Q: A phenylalanine on a loop, beside a helix rich in charged side chains, marks this site on a bacterial methylated-DNA--protein-cysteine methyltransferase. The binder is a nanobody, numbered sequentially rather than by an antibody scheme.

The target sequence: MADRYIAYYEAPFGLLLLESTEDVLLRCKWVEDKTKPETETRPILEEAKSQLAEYFDGKRQTFNLSINALGTAFQKKVWKVLRTIPYGEIQTYQDIANAIDNPTAPRAVGRANNKNPLQIIIPCHRVIATSGLLTGYAGGVEIKKDLLDLERKNLRNF

The starting nanobody: QWQLVESGGGLVQAGGSLRLSCTASGFTFSLNAMGWYRQTAGNEREWVALIFISGNAVYADSVKGRFTISRDNAKNTVYLQMNSLKPEDTAVYYCTASEFSPKRGILDPYWGQGTPVTVSS

The predicted pose of the binder on its target:
């Protein structure tokens, strides 16, 4: 039928689209509605939903999923560094630019961050402007702030 | 400068209810998660509830099903409805807001002055 599979996950902060091949997750993206029809599910999509549920419950800090983040070589460099940002921590666009040995390119890093195909799983929400402003998140500033507040609350699980 | 002012605390018998309010000023209320903590004498502050910008709410296990957090963005106010109160709920209740600040790091919350709640048996 199709070589791509679609599911949706209703997270506390909104709706996530999940897209995979037979066994590899390609996309996790905040969407406003279910414009793409759901397909027959696959184990990778069910595993992604399970790990996302654990993440939002505060019981998961890292993801263990088979992923393939499709993009340019520059984008892949950026996204690889994003995956190193620990849960509940932040870095700046300049920090990421330095980490990829391209210190003059924080604006290009910001654009690559915004094109992240696997939101949450590749933690683009953990990157902020040097000024401290929450800009450049594809899901919007409100969701970005809620994700950061969730992670900090869970680290401080008072 | 951010300000958080709690009200609605007092003395109540076990099984009773109270509604706490917290009015915020000096920041964009609708762009911050809001929460409640409480503190008994000699102990660290204990998280009670958090309401996200999305409107989703989370609760400590000790209060789930009894307490409800809500917000009114038009009035810059967060509420804590406390039902089925127990003596162990006796504490000073603090309103908090997440503030994003480069100097203080992300999620370094502000605190109000607190409103005392006493639940008698």
């Amino acid at each position: 039928m199709a070589d791509r599979y679609i599911a949706y996950y209703e997270a506390p902060f909104g709706l996530l689209l999940l897209e995979s091949t037979e066994d590899v997750l390609l996309r996790c993206k905040w969407v406003e509605d279910k414009t793409k029809p759901e397909t027959e599910t696959r184990p990778i999509l069910e595993e992604a939903k399970s790990q996302l549920a654990e993440y939002f419950d505060g019981k998961r800090q890292t993801f263990n999923l088979s992923i393939n983040a499709l993009g340019t070589a520059f984008q892949k460099k950026v996204w690889k560094v994003l995956r190193t940002i620990p849960y509940g921590e932040i870095q700046t666009y300049q920090d990421i630019a330095n980490a990829i040995d391209n210190p003059t390119a924080p604006r290009a890093v910001g654009r690559a961050n915004n094109k992240n195909p696997l939101q949450i799983i590749i933690p683009c929400h953990r990157v902020i402007a040097t000024s401290g402003l929450l800009t450049g998140y594809a899901g919007g500033v409100e969701i970005k702030k809620d994700l950061l507040d969730l992670e900090r609350k869970n680290l401080r699980n008072f | 400068q951010w300000q958080l002012v709690e009200s609605g605390g007092g003395l109540v018998q076990a099984g009773g209810s109270l509604r706490l309010s917290c009015t915020a000023s000096g920041f964009t209320f609708s762009l911050n998660a809001m929460g409640w903590y409480r503190q008994t004498a000699g102990n660290e502050r204990e998280w009670v509830a958090l309401i996200f910008i999305s409107g989703n709410a989370v609760y400590a296990d000790s209060v789930k099903g009894r307490f409800t957090i809500s917000r009114d963005n038009a009035k810059n106010t967060v509420y804590l409805q406390m039902n089925s109160l127990k003596p162990e709920d006796t504490a000073v209740y603090y309103c908090t807001a997440s503030e994003f600040s480069p100097k203080r790091g992300i999620l370094d919350p502000y605190w109000g002055q607190g409103t005392p709640v006493t639940v008698s048996s």

How do they meet?

A: Every structure and binding effect here is computed, and none is measured. The binder's CDR2 lies against target Phe13 and the helix around Asp146, while CDR3 reaches toward target Ile90 and Arg152. Each variant is compared with the baseline, the best design so far.

Q: What would you expect from I106L?

A: Roughly unchanged predicted binding, so Ile106 stays. Either side chain at this CDR3 position rests on target Ile90 and Leu148. Leucine adds a backbone hydrogen bond to target Arg152, while binder Pro102 leaves target Gly132.

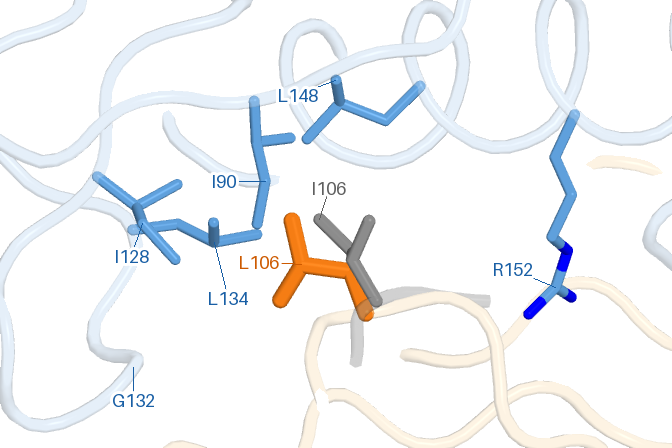
I106L, with the old side chain gray, the new one orange, and target residues including Ile90, Leu148 and Arg152 blue. These views use one predicted model apiece and draw its polar contacts as dashes; the text goes by what most predictions agree on, which may be fewer bonds.

Q: Is it fair to say F52L outperforms the baseline?

A: No, it is predicted to do far worse. In CDR2, Phe52 sits among target Phe13, Asp146, Asp149 and Leu150. With leucine, the binder has no reliable placement, which suggests that this patch needs the broad aromatic ring.

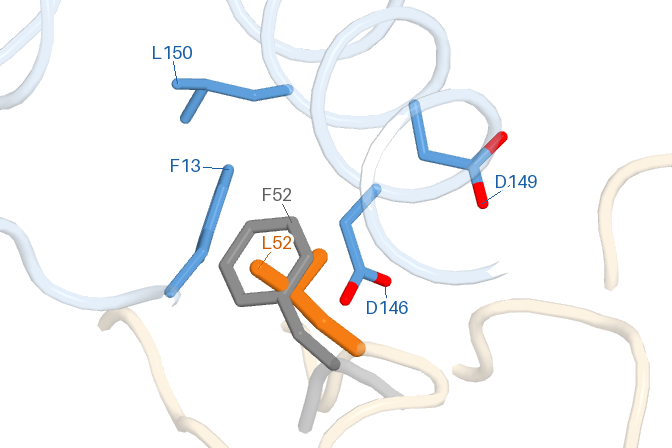
F52L beside target Phe13, Asp146, Asp149 and Leu150.

Q: Is binding worse or better with F100N?

A: Neither; it is modelled as about the same. Phe100 in CDR3 touches target Ile128 and Leu134, whereas asparagine touches Leu134 and Lys145. The ring seems dispensable in this pose, but the baseline stands.

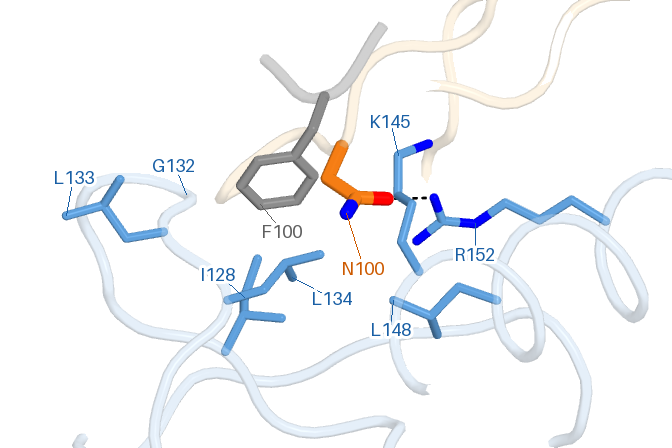
F100N near target Ile128, Leu134 and Lys145.

Q: Pick the word for N32L: stronger or weaker?

A: Weaker, by a wide predicted margin. Asn32 in CDR1 only grazes target Lys145, yet leucine leaves the binding mode uncertain. So light a contact does not explain the loss.

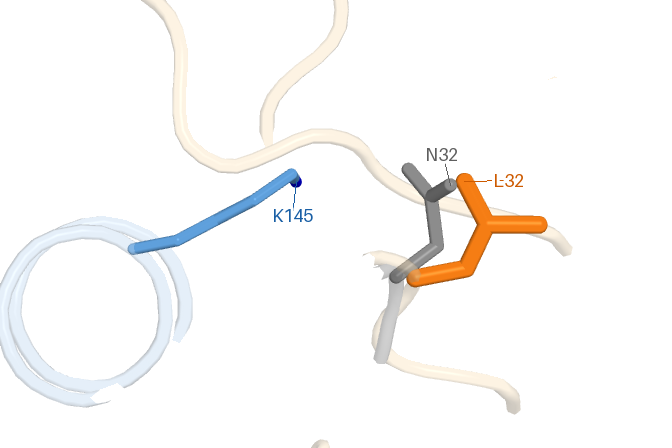
N32L overlaid on the baseline pose, next to target Lys145.

Q: Can I order I53V without worrying about losing binding?

A: No, predicted binding drops sharply. Ile53 in CDR2 lies across target Glu142, Lys145 and Asp146, and its backbone hydrogen-bonds to Asp146. Valine is just one carbon smaller but gives no dependable pose, so the extra reach may matter.

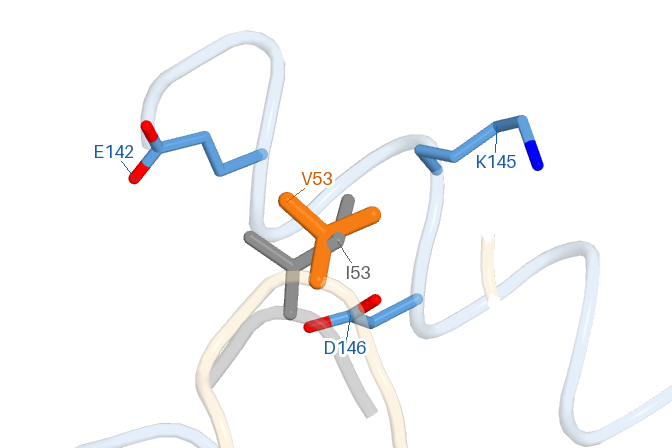
I53V against target Glu142, Lys145 and Asp146.

Q: What should I expect from I53H?

A: Much weaker binding, probably. No convincing arrangement replaces isoleucine's fit along the target helix. A flat, polar ring may be a poor match for the carbon stems of those charged side chains.

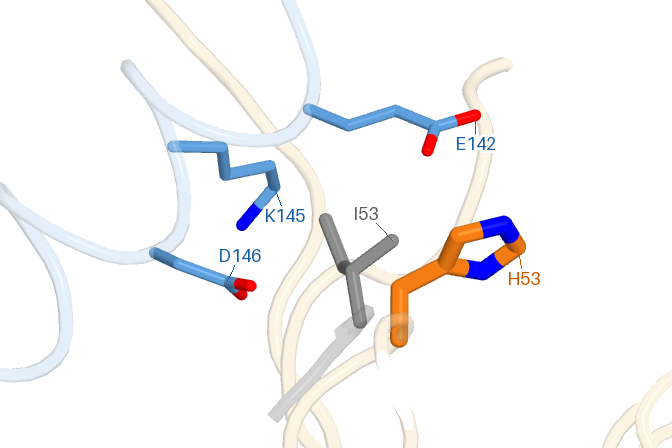
I53H placed on the baseline pose, with target Glu142, Lys145 and Asp146.

Q: Does F100W beat the baseline?

A: No, predicted performance is on par, and phenylalanine stays. Tryptophan trades target Ile128 and Leu134 for Ile90 and Leu148, apparently an even exchange of hydrophobic surfaces.

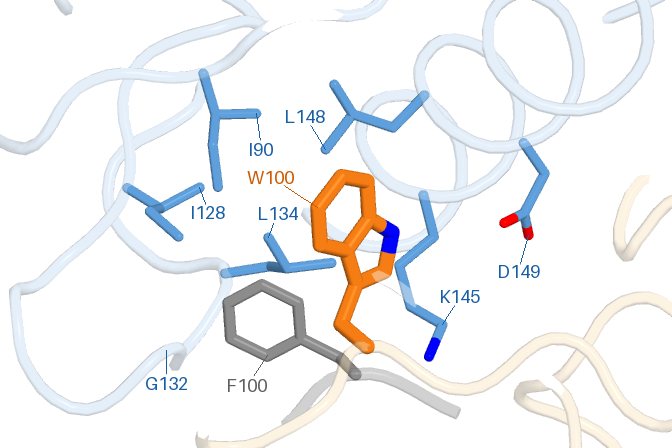
F100W among target Ile90, Ile128, Leu134 and Leu148.

Q: And F100M, worse or better?

A: Neither, as computed, so it is not kept. Methionine retains target Leu134, gives up Ile128 and reaches Lys145 and Leu148. The backbone of binder Ser98 also gains a hydrogen bond to target Lys145, with no net benefit.

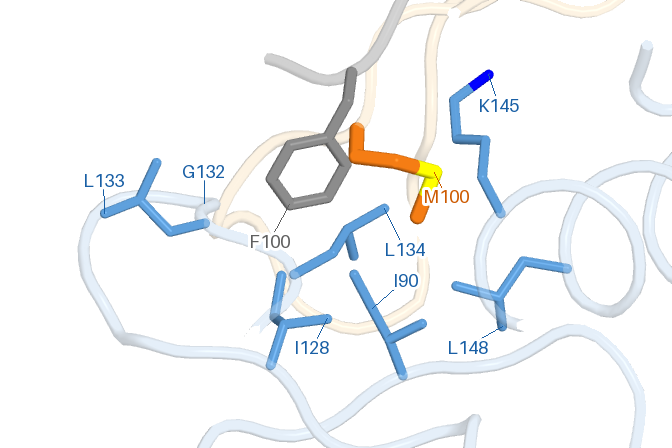
F100M near target Leu134, Lys145 and Leu148.

Q: Stronger or weaker for N32D?

A: Far weaker in the prediction. Asparagine's light touch on target Lys145 gives way to an unsettled pose. Nearby target Asp146 and Asp149 might repel aspartate, but neutral leucine fares badly too, so asparagine may have a specific polar or loop-shaping role.

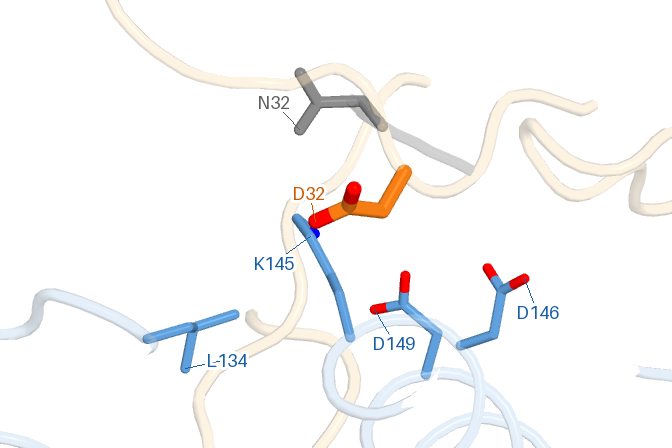
N32D overlaid on the baseline pose, near target Lys145, Asp146 and Asp149.

Q: Could I order I106R without sacrificing binding?

A: Yes, predicted binding improves greatly, and this becomes the baseline. Isoleucine rests on target Ile90 and Leu148, while arginine only brushes Gly88 and Ile90. However, the pose shifts: binder Gly105 forms a backbone-to-backbone hydrogen bond with target Ile90, and binder Leu107 gains target Ile90 and Lys145. Binder Phe100 and Pro102 let go of target Leu134 and Gly132, respectively. The benefit probably comes from reseating CDR3 more than from arginine's own contacts.

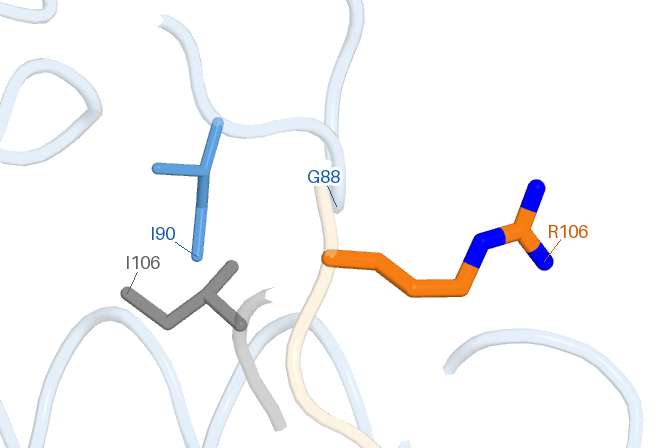
I106R near target Gly88 and Ile90, with the old binder overlaid on the new pose.

Q: What would you expect if I53D is added?

A: Expect much weaker binding. Isoleucine's fit against the target helix gives way to no trustworthy pose. Aspartate would put negative charge beside target Glu142 and Asp146 and, like valine and histidine, probably cannot supply the same nonpolar cover.

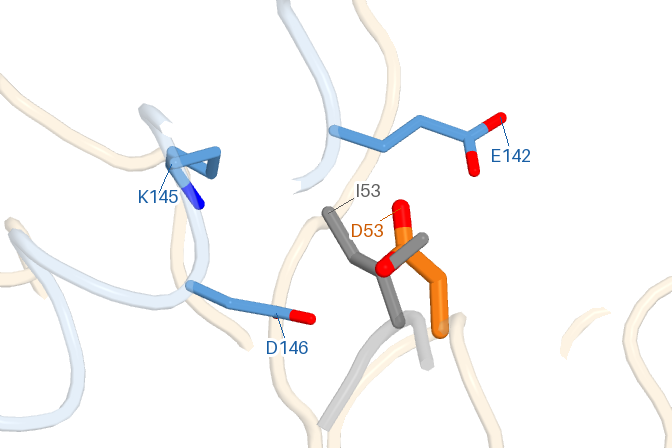
I53D placed on the baseline pose, with target Glu142, Lys145 and Asp146.

Q: Would you say L107Q outperforms the baseline?

A: No, it falls far behind in the prediction. Leu107 in CDR3 nestles among target Ile90, Lys145, Leu148, Asp149 and Arg152, while glutamine finds no lasting partner. The binder shifts and its Gly105 loses the bond to target Ile90. New contacts, from binder Val58 to target Lys153 and binder Phe100 to target Leu148 and Arg152, do not appear to replace that hydrophobic anchor.

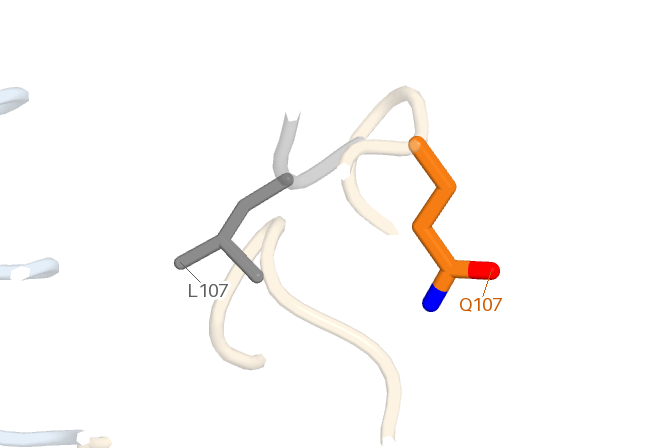
L107Q with the old binder overlaid on the new pose, and no target residue near enough to draw.

Q: On this baseline, is F100W worse or better?

A: Much worse, as modelled. Phe100 now touches target Ile90, Ile128 and Gly132. Tryptophan covers Ile90, Ile128, Leu134 and Leu148 and hydrogen-bonds to the Gly132 backbone, but the pose moves. Binder Leu31 gains a backbone hydrogen bond to target Lys145, binder Asn32 loses its bond to that lysine, and binder Leu107 loses target Ile90 and Lys145. The larger ring, tolerated in the earlier pose, seems to unseat this one.

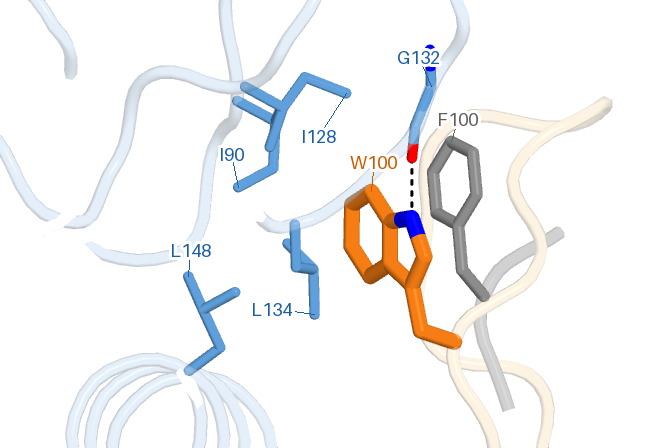
F100W near target Ile90, Ile128, Gly132, Leu134 and Leu148, with the old binder overlaid on the new pose.

Q: Which word fits P109Y, stronger or weaker?

A: Stronger in the prediction, and it joins I106R in the baseline. Pro109 in CDR3 has no consistent contact, whereas tyrosine leans on target Arg152. Binder Ser98 also gains backbone and side-chain hydrogen bonds to target Lys145. Aromatic rings pair well with arginine's flat, charged group, and removing proline may also let the loop adjust.

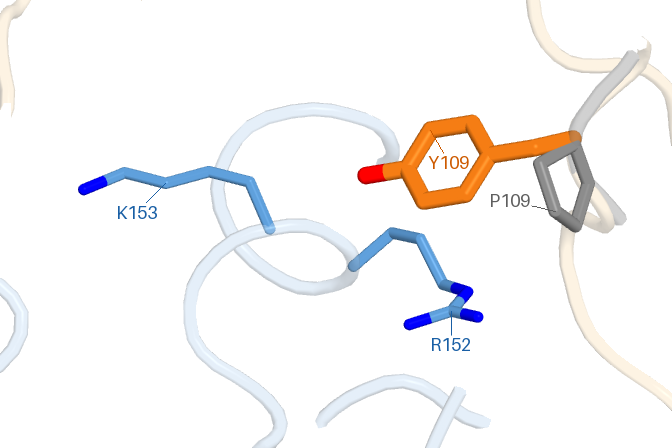
P109Y beside target Arg152 and Lys153.

Q: Is F52K safe to order?

A: No, binding likely drops steeply. The ring's fit against target Phe13 and the helix is gone, and no clear pose emerges. Target Asp146 and Asp149 might seem to invite lysine, but this result and the leucine one suggest that aromatic shape matters more.

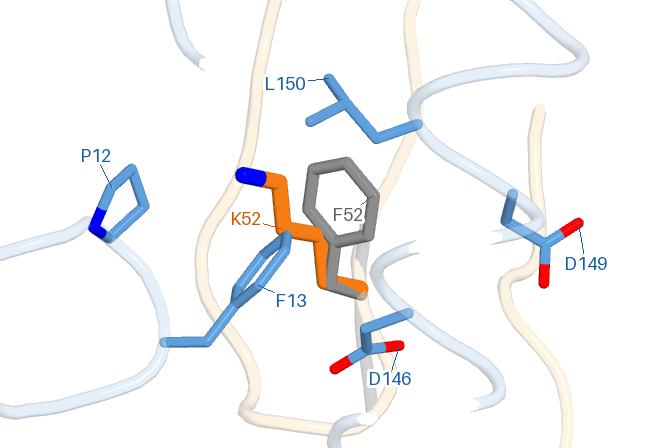
F52K overlaid on the baseline pose, near target Phe13, Asp146, Asp149 and Leu150.

Q: What do you expect from L107R?

A: Far weaker binding, most likely. Leucine bridges target Ile90 and the helix, with a backbone hydrogen bond to target Arg152, while the arginine variant cannot be placed reliably. As with glutamine, a polar end seems unsuited to this niche.

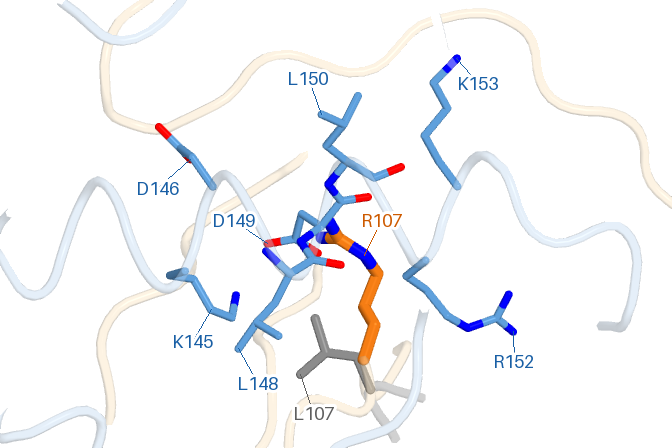
L107R placed on the baseline pose, near target Lys145, Leu148, Asp149 and Arg152.

Q: Does R106G outperform the baseline?

A: No, it is predicted to be far worse. Binder Arg106 sits near the like charge of target Arg152, and glycine removes that pairing, only skimming target Ile90 and Arg152. Yet binder Gly105 loses its hydrogen bond to Ile90, and binder Leu107 loses its contact there. Arginine may favor a loop shape that glycine, isoleucine and leucine do not.

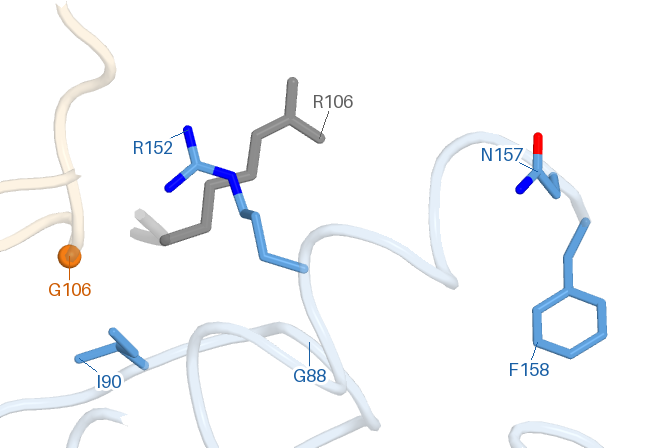
R106G near target Gly88, Ile90 and Arg152.

Q: Which design comes out best overall?

A: I106R+P109Y, which has a confidently modelled interface and is predicted to bind far better than the start.

Its sequence: QWQLVESGGGLVQAGGSLRLSCTASGFTFSLNAMGWYRQTAGNEREWVALIFISGNAVYADSVKGRFTISRDNAKNTVYLQMNSLKPEDTAVYYCTASEFSPKRGRLDYYWGQGTPVTVSS

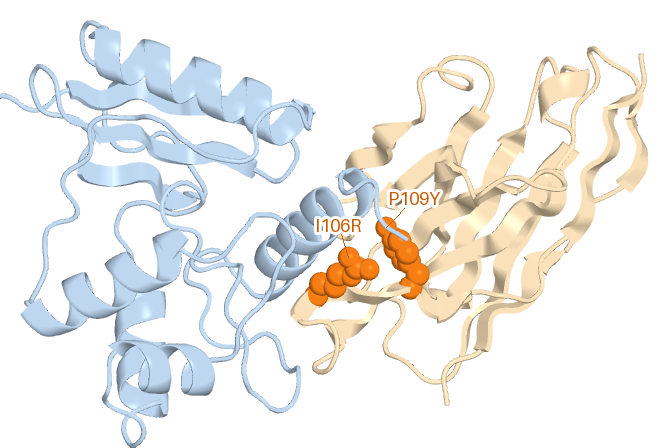
The whole final complex, with the target pale blue, the binder pale orange, and the side chains of binder Arg106 and Tyr109 as orange spheres.

Q: So what does this target want from a binder?

A: The predictions favor nonpolar side chains fitted closely to its charged helix and the neighboring loops. On the binder, that means aromatic Phe52 by target Phe13, Ile53 along the helix, and Leu107 between the helix and target Ile90. They also favor keeping Asn32, using Arg106, which appears to support backbone pairing with target Ile90, and setting Tyr109 against target Arg152.

They disfavor polar or charged replacements at binder positions 52, 53 and 107, smaller hydrophobic ones at 52 and 53, and glycine at 106. Position 100 is tolerant in the starting pose, but once Arg106 is present, the predictions favor phenylalanine over the bulkier tryptophan.